Substitutions in an antibody Fv against a DUF2188 domain-containing protein

The target was a DUF2188 domain-containing protein: MIRPQWVWELDDAEGRVLAAPVSPVFTTQYDAEQWLGETWRTLAAEGAAVARLLHDGTQATASVELRSR

The starting Fv, with heavy (H:) and light (L:) chains each numbered sequentially, was: VH: QVQLQQSGPRLVRPSQTLSLTCAISGDSVSNTKSAWSWIRQSPSRGLEWLGRTLYLMGWYNDYAVSVKSRITVNPDTSRNQFTLQLNSVTPEDTALYYCARGQRNPIFPGDFYFDYWGQGTLVTVSS VL: QSALTQPASVSGSPGQSITISCTGTSSDVERLDFVNWYQQHPDKAPKVLLYEDDERASGVSSRFSGSKSGNTASLTISGLQAEDQADYHCSSLPTPTTLVFGGGTKLTVL

Co-folded model of the target and the binder:
């Protein structure tokens, strides 16, 4: 079974994992980060408060807060 | 302490390639928390970001739309430096050119601020 | 792509507070996020004052503060001092590959 390379997992403000929207699977960290930078406002409008970048199922970087300051 | 030292010619003829070099001390051009940018300043355009190179499990470049057909920014890990090449210059490319370190925000991807700058190189494009 | 508009000049007297605005002018930018502010004295490279809208860079006085409302960010300098006379630039990142600067504001301290 092929494991995901890079994928975002999205949590709501209470820390619950959202089933939607669903992150694409990326082959590079750069592309995953570019996607978040392009879409985070839409994700936030849909209830995502935190994004976690997973590399092969393990969180690779610090969690990203998806709210404007 | 991080320092950026620029070098390169100050006069370039129209249609030629402008080439500048930025040597880095106190950090690595391959530092994954940094992006390495070229920025220029002119009275008519103010500060204008041109492009960057960065290392994130591979080398990537981002270029401003206004120059992307003519620009190349290359890292050189062996000399710990990065270069600007701007092809087919015109007098409108006359400006004070800076290299700068963009400090990558680890919390939000793509959010950079320029915490160290080179000394600046005034490049004149004139026949 | 968006441009950032700043007033060309502002002035104030020592001890006063002044505010410099930075406004997105493109229909493609609905909100400004992660605005950075730079101070530039004559013949010097810019120096970062604030990043991420309101975070002060190391060694920057608490007299410098940032705020944002809608599509406008503001730099406020309280207790104005003679050495604050400089050019001030804002920047923003409307997309991951589109970094823009404002046109700059010349602050004169009278």
């Amino acid at each position: 079974m092929i494991r995901p390379q890079w994928v975002w997992e999205l949590d709501d403000a209470e820390g619950r994992v959202l089933a939607a929207p669903v992150s694409p699977v990326f082959t590079t960290q750069y592309d995953a980060e570019q996607w978040l930078g392009e879409t985070w406002r839409t994700l936030a409008a849909e209830g995502a408060a935190v994004a976690r970048l997973l590399h092969d199922g393990t969180q690779a970087t610090a969690s990203v807060e998806l709210r404007s300051r | 302490q991080v320092q950026l030292q620029q070098s390169g010619p100050r006069l370039v003829r129209p249609s030629q390639t402008l080439s500048l070099t930025c040597a880095i001390s106190g950090d690595s051009v391959s530092n994954t928390k940094s992006a390495w940018s070229w920025i220029r300043q002119s009275p008519s355009r103010g500060l204008e970001w041109l492009g960057r190179t960065l290392y994130l499990m591979g080398w990537y470049n981002d270029y401003a739309v206004s120059v992307k057909s003519r620009i190349t920014v290359n890292p050189d890990t062996s000399r710990n430096q990065f270069t600007l090449q701007l092809n087919s210059v015109t007098p409108e490319d006359t400006a004070l050119y800076y290299c700068a370190r963009g400090q990558r925000n680890p919390i939000f991807p793509g959010d950079f601020y320029f915490d160290y700058w080179g000394q600046g190189t005034l490049v004149t494009v004139s026949s | 792509q968006s441009a950032l508009t700043q007033p060309a000049s502002v002035s104030g007297s020592p001890g006063q507070s002044i505010t410099i605005s930075c406004t997105g002018t493109s229909s493609d930018v609905e909100r400004l996020d992660f605005v950075n502010w730079y101070q530039q004295h004559p013949d010097k490279a810019p120096k970062v004052l604030l990043y991420e809208d309101d975070e002060r860079a190391s060694g920057v006085s608490s007299r410098f503060s940032g705020s944002k409302s809608g599509n406008t960010a503001s730099l406020t300098i309280s207790g104005l001092q003679a050495e604050d006379q400089a050019d001030y630039h804002c920047s923003s990142l409307p997309t991951p590959t589109t970094l823009v600067f404002g046109g700059g504001t010349k602050l004169t301290v009278l």

All structures and outcomes here were computed predictions, untested by experiment.

The first variant, H:P109Y, replaced a CDR-H3 proline that lay against target E33, L36 and V64. Introducing it produced no appreciable shift in predicted binding, and the starting design remained the incumbent, the best so far. The tyrosine kept target E33 but exchanged L36 and V64 for Q34, perhaps an even trade.

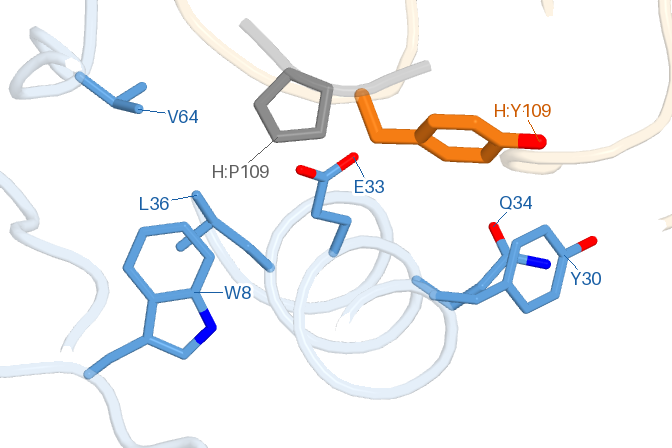
H:P109Y near target E33, Q34, L36 and V64, with the old side chain gray, the new one orange and target residues blue. Throughout, dashed lines are the polar contacts of just the one model drawn; the text goes by what most predictions agree on, which may be fewer bonds.

H:P109W put tryptophan in place of the same proline. In this variant, the modelled association was about as strong as in the incumbent, which was retained. Tryptophan also met target E33 and Q34, suggesting that a larger ring alone added little.

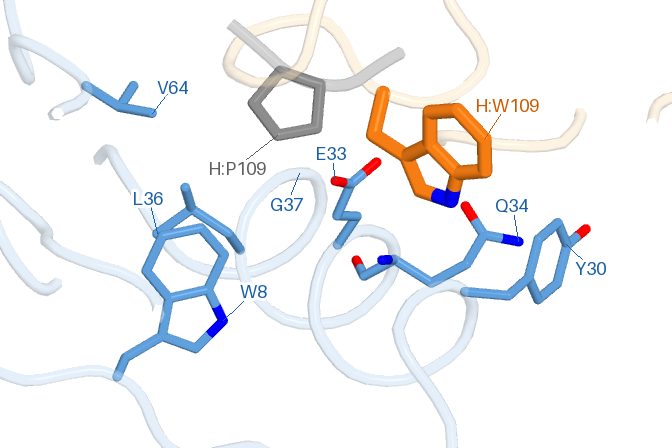
H:P109W with target E33, Q34, L36 and V64.

H:Y60I changed a CDR-H2 tyrosine that rested against target Y30. The predicted interface afterward was far less stable, and the substitution was discarded. The Fv could not be placed reliably on the target. A branched aliphatic side chain may have been a poor substitute for contact between aromatic rings.

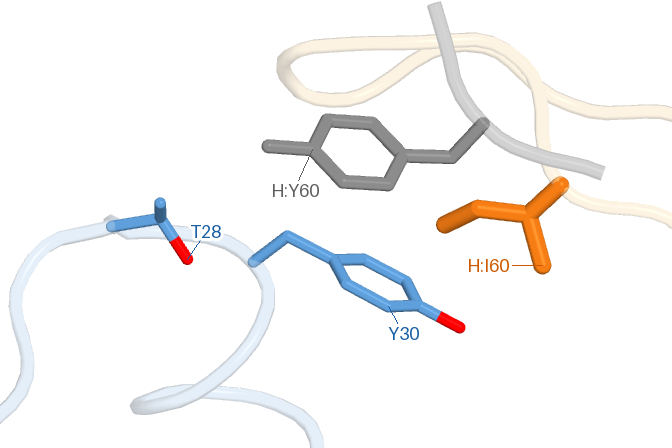
H:Y60I with target T28 and Y30.

Next came H:M57E/H:N105G/H:P109F/L:R31D. Besides the proline, it replaced H:M57 in CDR-H2, which contacted target W6, H:N105 in CDR-H3, which had no steady partner, and L:R31 in CDR-L1, which grazed target R41. Predicted affinity rose above that of the start, making this variant the incumbent.

The pose shifted. H:E57 met target T28 and Q29, hydrogen bonding to the Q29 backbone, and H:F109 met target Y30, E33 and Q34. Neither H:G105 nor L:D31 made steady contact. H:I107 gained target W40 as L:D33 lost it, and L:F34 gained target R67. The hydrogen bond may have helped, as may removing a positive charge near target R41, but this comparison could not apportion credit.

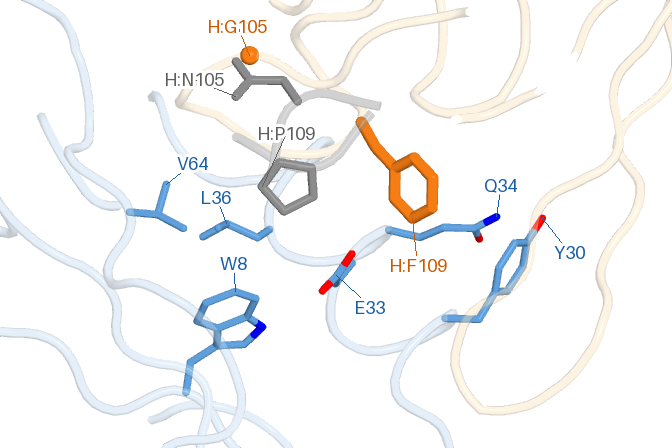
H:P109F and H:N105G with target Y30, E33, Q34 and V64.

H:E57Q/H:Y60L/H:P106I/L:E52Y altered the new glutamate, the tyrosine against target Y30, a CDR-H3 proline skirting target V64 and E65, and a CDR-L2 glutamate salt-bridged to target R67. This binder greatly underperformed the incumbent in predicted binding and was dropped. No dependable arrangement of the complex emerged. Losing H:Y60 might have sufficed, although removing the charge that paired with target R67 could have contributed.

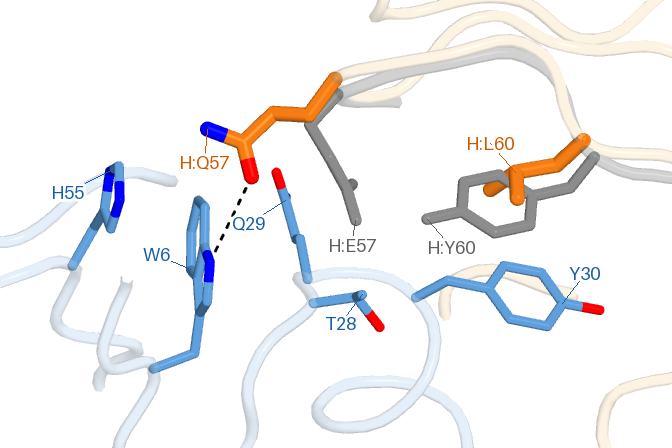
H:E57Q and H:Y60L with target T28, Q29 and Y30.

H:E57H/H:I107M/L:D33W/L:P96Q again replaced H:E57, along with H:I107 against target W40 and L66, L:D33 at the edge of target R41, and CDR-L3 residue L:P96 against target G37 and E38. Carrying these substitutions, the binder was impaired in predicted binding, and the incumbent stayed. H:H57 hydrogen bonded to target Q29 and L:Q96 to target E38, while H:M107 and L:W33 both met target W40. Contacts with target Y30, Q34 and R67 were lost elsewhere, possibly outweighing these gains.

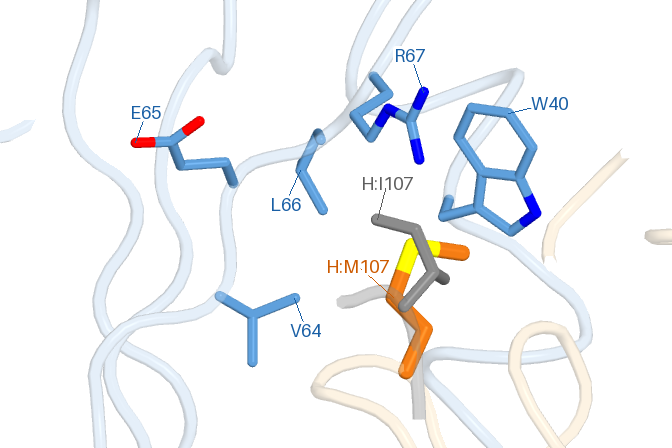
H:I107M with target W40, V64 and L66.

L:L32G removed a CDR-L1 side chain that only brushed target R41. Introducing it left predicted binding about level, so leucine was kept. The glycine made only marginal contact. L:F34 lost target W40 and R67, but L:K68 no longer sat near the like charge of target R41, and these effects may have cancelled.

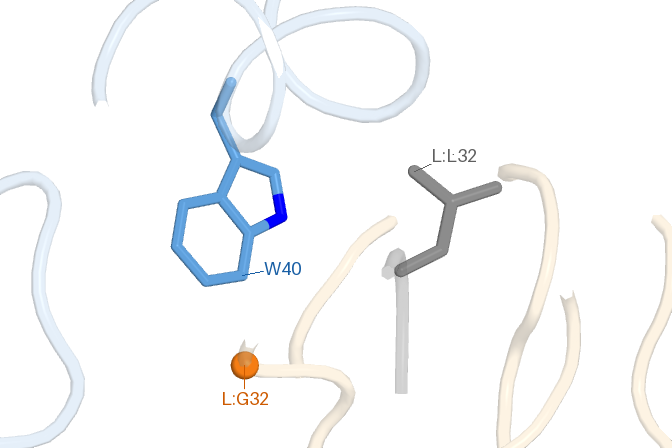
L:L32G near target W40, with the old binder laid onto the new pose.

H:L54H/H:I107L/L:F34V/L:D54R spanned several loops. H:L54 had grazed target Y30, H:I107 had contacted target W40 and L66, L:F34 had lain against target W40 and R67, and L:D54 had formed a salt bridge with that arginine. In this variant, the modelled association was weaker than in the incumbent, which stood. H:H54 and L:V34 had no steady partners, H:L107 met target V64, and L:R54 scarcely reached target R69. Reduced packing around target W40 and a charge reversal beside its arginines were both plausible causes.

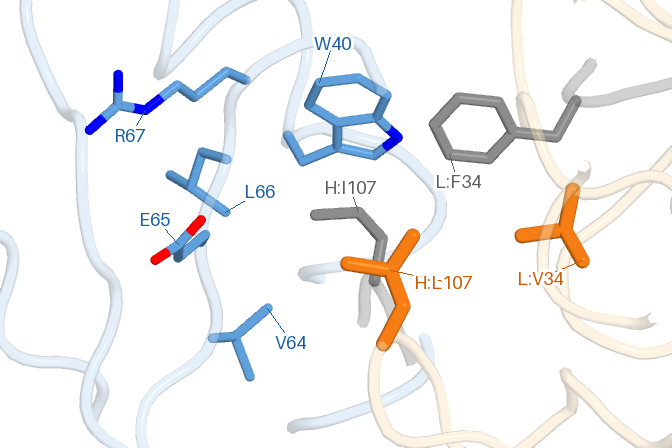
H:I107L and L:F34V with target W40, V64, L66 and R67.

H:L56D/H:P106I/L:D31Q/L:P96R changed a CDR-H2 leucine against target Q29 and Y30, the proline bordering target V64 and E65, an aspartate without steady contact, and the proline against target G37 and E38. The resulting interface was predicted to be far less stable, and the variant was rejected. Its position on the target was too uncertain to assign contacts. Placing charges at sites of nonpolar packing may have been costly.

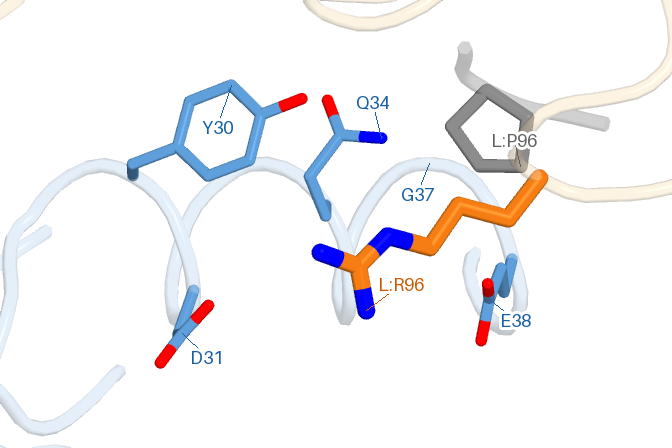
L:P96R with target Q34, G37 and E38.

H:D111G removed a CDR-H3 aspartate that had no steady target contact. The variant's computed affinity rose above that of the incumbent, which it replaced. Glycine had no partner either, but H:D62 gained packing with target Y30 and H:I107 with target V64, while H:F109 lost target Y30 and L:F34 lost target R67. These exchanges did not clearly explain the gain, which may have come from greater loop freedom or removal of the charge.

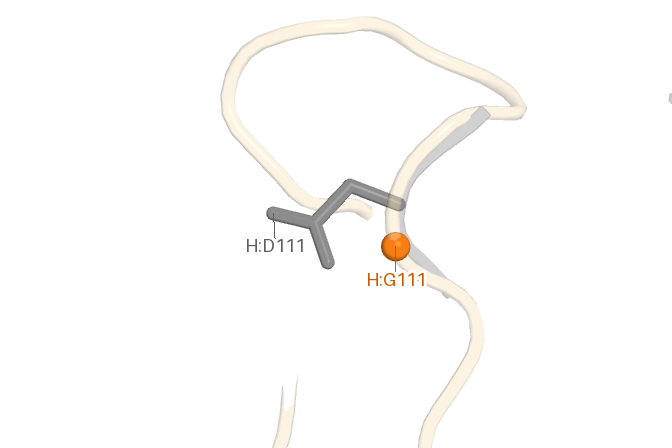
H:D111G, with no target residue close enough to be drawn.

H:G110L added a side chain at the neighboring position, which also lacked steady contact. This binder outperformed the incumbent in predicted binding and was carried forward. The leucine only brushed target E33 and G37, and H:I107 lost target V64. Contacts again explained little, though leucine may have steadied the loop beside the target helix.

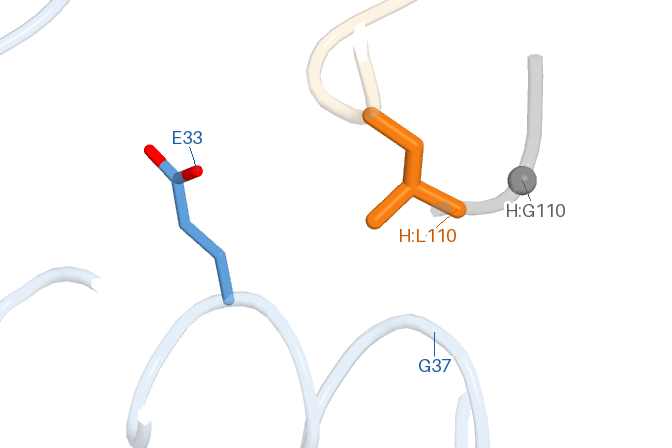
H:G110L near target E33 and G37, with the old binder laid onto the new pose.

H:Y60E put a carboxylate in place of the ring against target Y30. Carrying it, the binder was severely impaired in predicted binding relative to the incumbent, and was set aside. Glutamate still reached target Y30, but H:E57 lost its packing with target T28 and Q29. Merely touching Y30 was apparently insufficient.

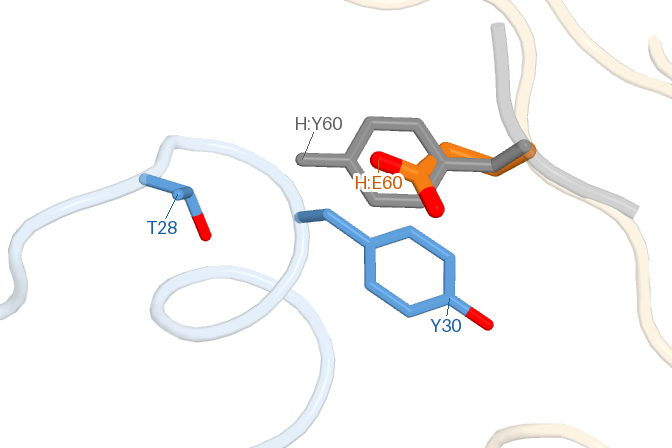
H:Y60E with target T28 and Y30.

H:Y60N replaced the same tyrosine with a small, neutral amide. Introducing it brought a steep decline in predicted binding, so tyrosine stayed. Asparagine also contacted target Y30, while H:E57 moved from target T28 and Q29 to W6. Since aliphatic, acidic and neutral polar replacements all fared poorly, loss of the tyrosine ring was the likeliest common cause.

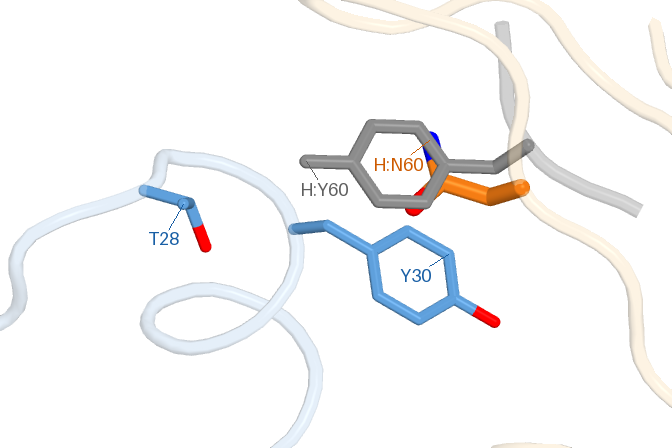
H:Y60N with target T28 and Y30.

H:F109H/H:L110H/L:E52D/L:E55Q changed CDR-H3 and CDR-L2 together. H:F109 by then lay against target E33, L36, G37 and V64, with H:L110 at the margin, and both glutamates formed salt bridges with target R67. In this variant, the modelled association was weaker than in the incumbent, and nothing was kept. H:H109 retained only target G37, H:H110 grazed target E33, and L:D52 and L:Q55 gave up target R67 for faint contact with R69. Histidine probably suited the nonpolar patch less well, and shortening or neutralizing the acids may have added to the loss.

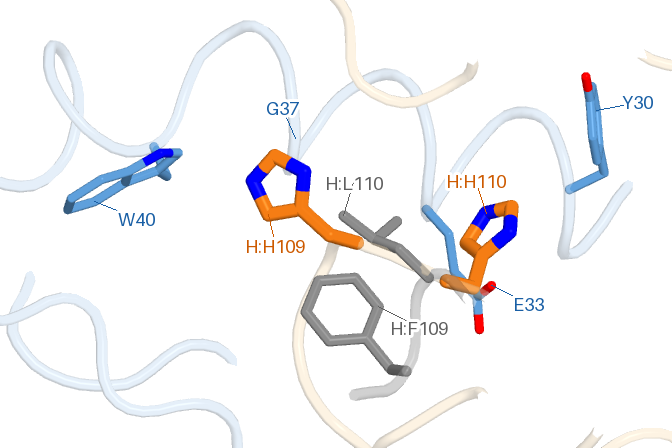
H:F109H and H:L110H near target E33, G37 and W40, with the old binder laid onto the new pose.

H:E57M restored methionine where glutamate contacted target T28 and hydrogen bonded to the Q29 backbone. The predicted interface afterward was less stable than the incumbent's, so glutamate stayed. Methionine lay against target W6 and H55, and the backbone hydrogen bond between L:L32 and target R41 disappeared. This reversion isolated a benefit of H:E57, plausibly its ability to accept a backbone hydrogen bond.

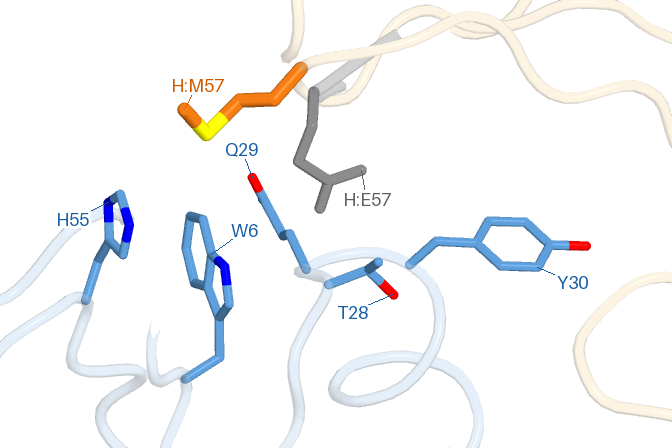
H:E57M with target W6, T28, Q29 and H55.

The best design overall carried H:M57E/H:N105G/H:P109F/H:G110L/H:D111G/L:R31D. It was predicted to bind far better than the start, with moderate confidence in the modelled interface.

Its sequence was: VH: QVQLQQSGPRLVRPSQTLSLTCAISGDSVSNTKSAWSWIRQSPSRGLEWLGRTLYLEGWYNDYAVSVKSRITVNPDTSRNQFTLQLNSVTPEDTALYYCARGQRGPIFFLGFYFDYWGQGTLVTVSS VL: QSALTQPASVSGSPGQSITISCTGTSSDVEDLDFVNWYQQHPDKAPKVLLYEDDERASGVSSRFSGSKSGNTASLTISGLQAEDQADYHCSSLPTPTTLVFGGGTKLTVL

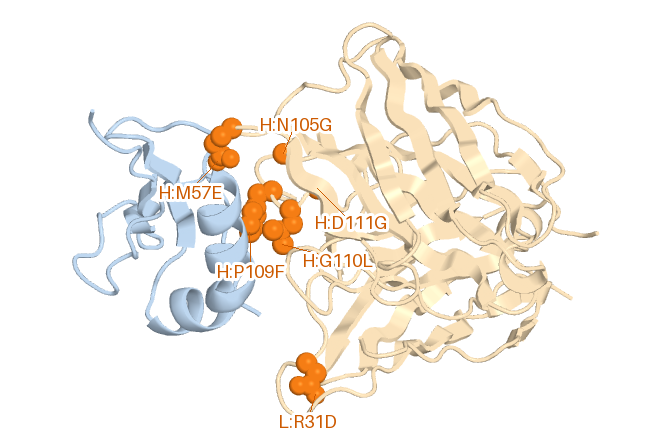
The final complex, with the target pale blue, the binder pale orange and side chains that differ from the start as orange spheres.

Around target T28 to Y30, the predictions favored tyrosine at H:60 and glutamate at H:57, accompanied by nonpolar H:L56 and a hydrogen bond from H:D62. Along the target helix, H:R104 paired with E33, L:P96 covered G37 and E38, and L:F34 met W40. Position H:109 accommodated proline or a large aromatic ring, while leucine at H:110 and glycine at H:111 were preferred despite little direct contact. Target R41, R67 and R69 appeared best served by acidic partners, supplied by L:D33 and the stretch from L:E52 to L:E55.

The clearest change to avoid was replacing H:Y60. On the weaker evidence of combined substitutions, the predictions also disfavored removing or reversing CDR-L2 charges, thinning the packing around target W40, and putting charged or polar side chains at H:56, H:109 or L:96.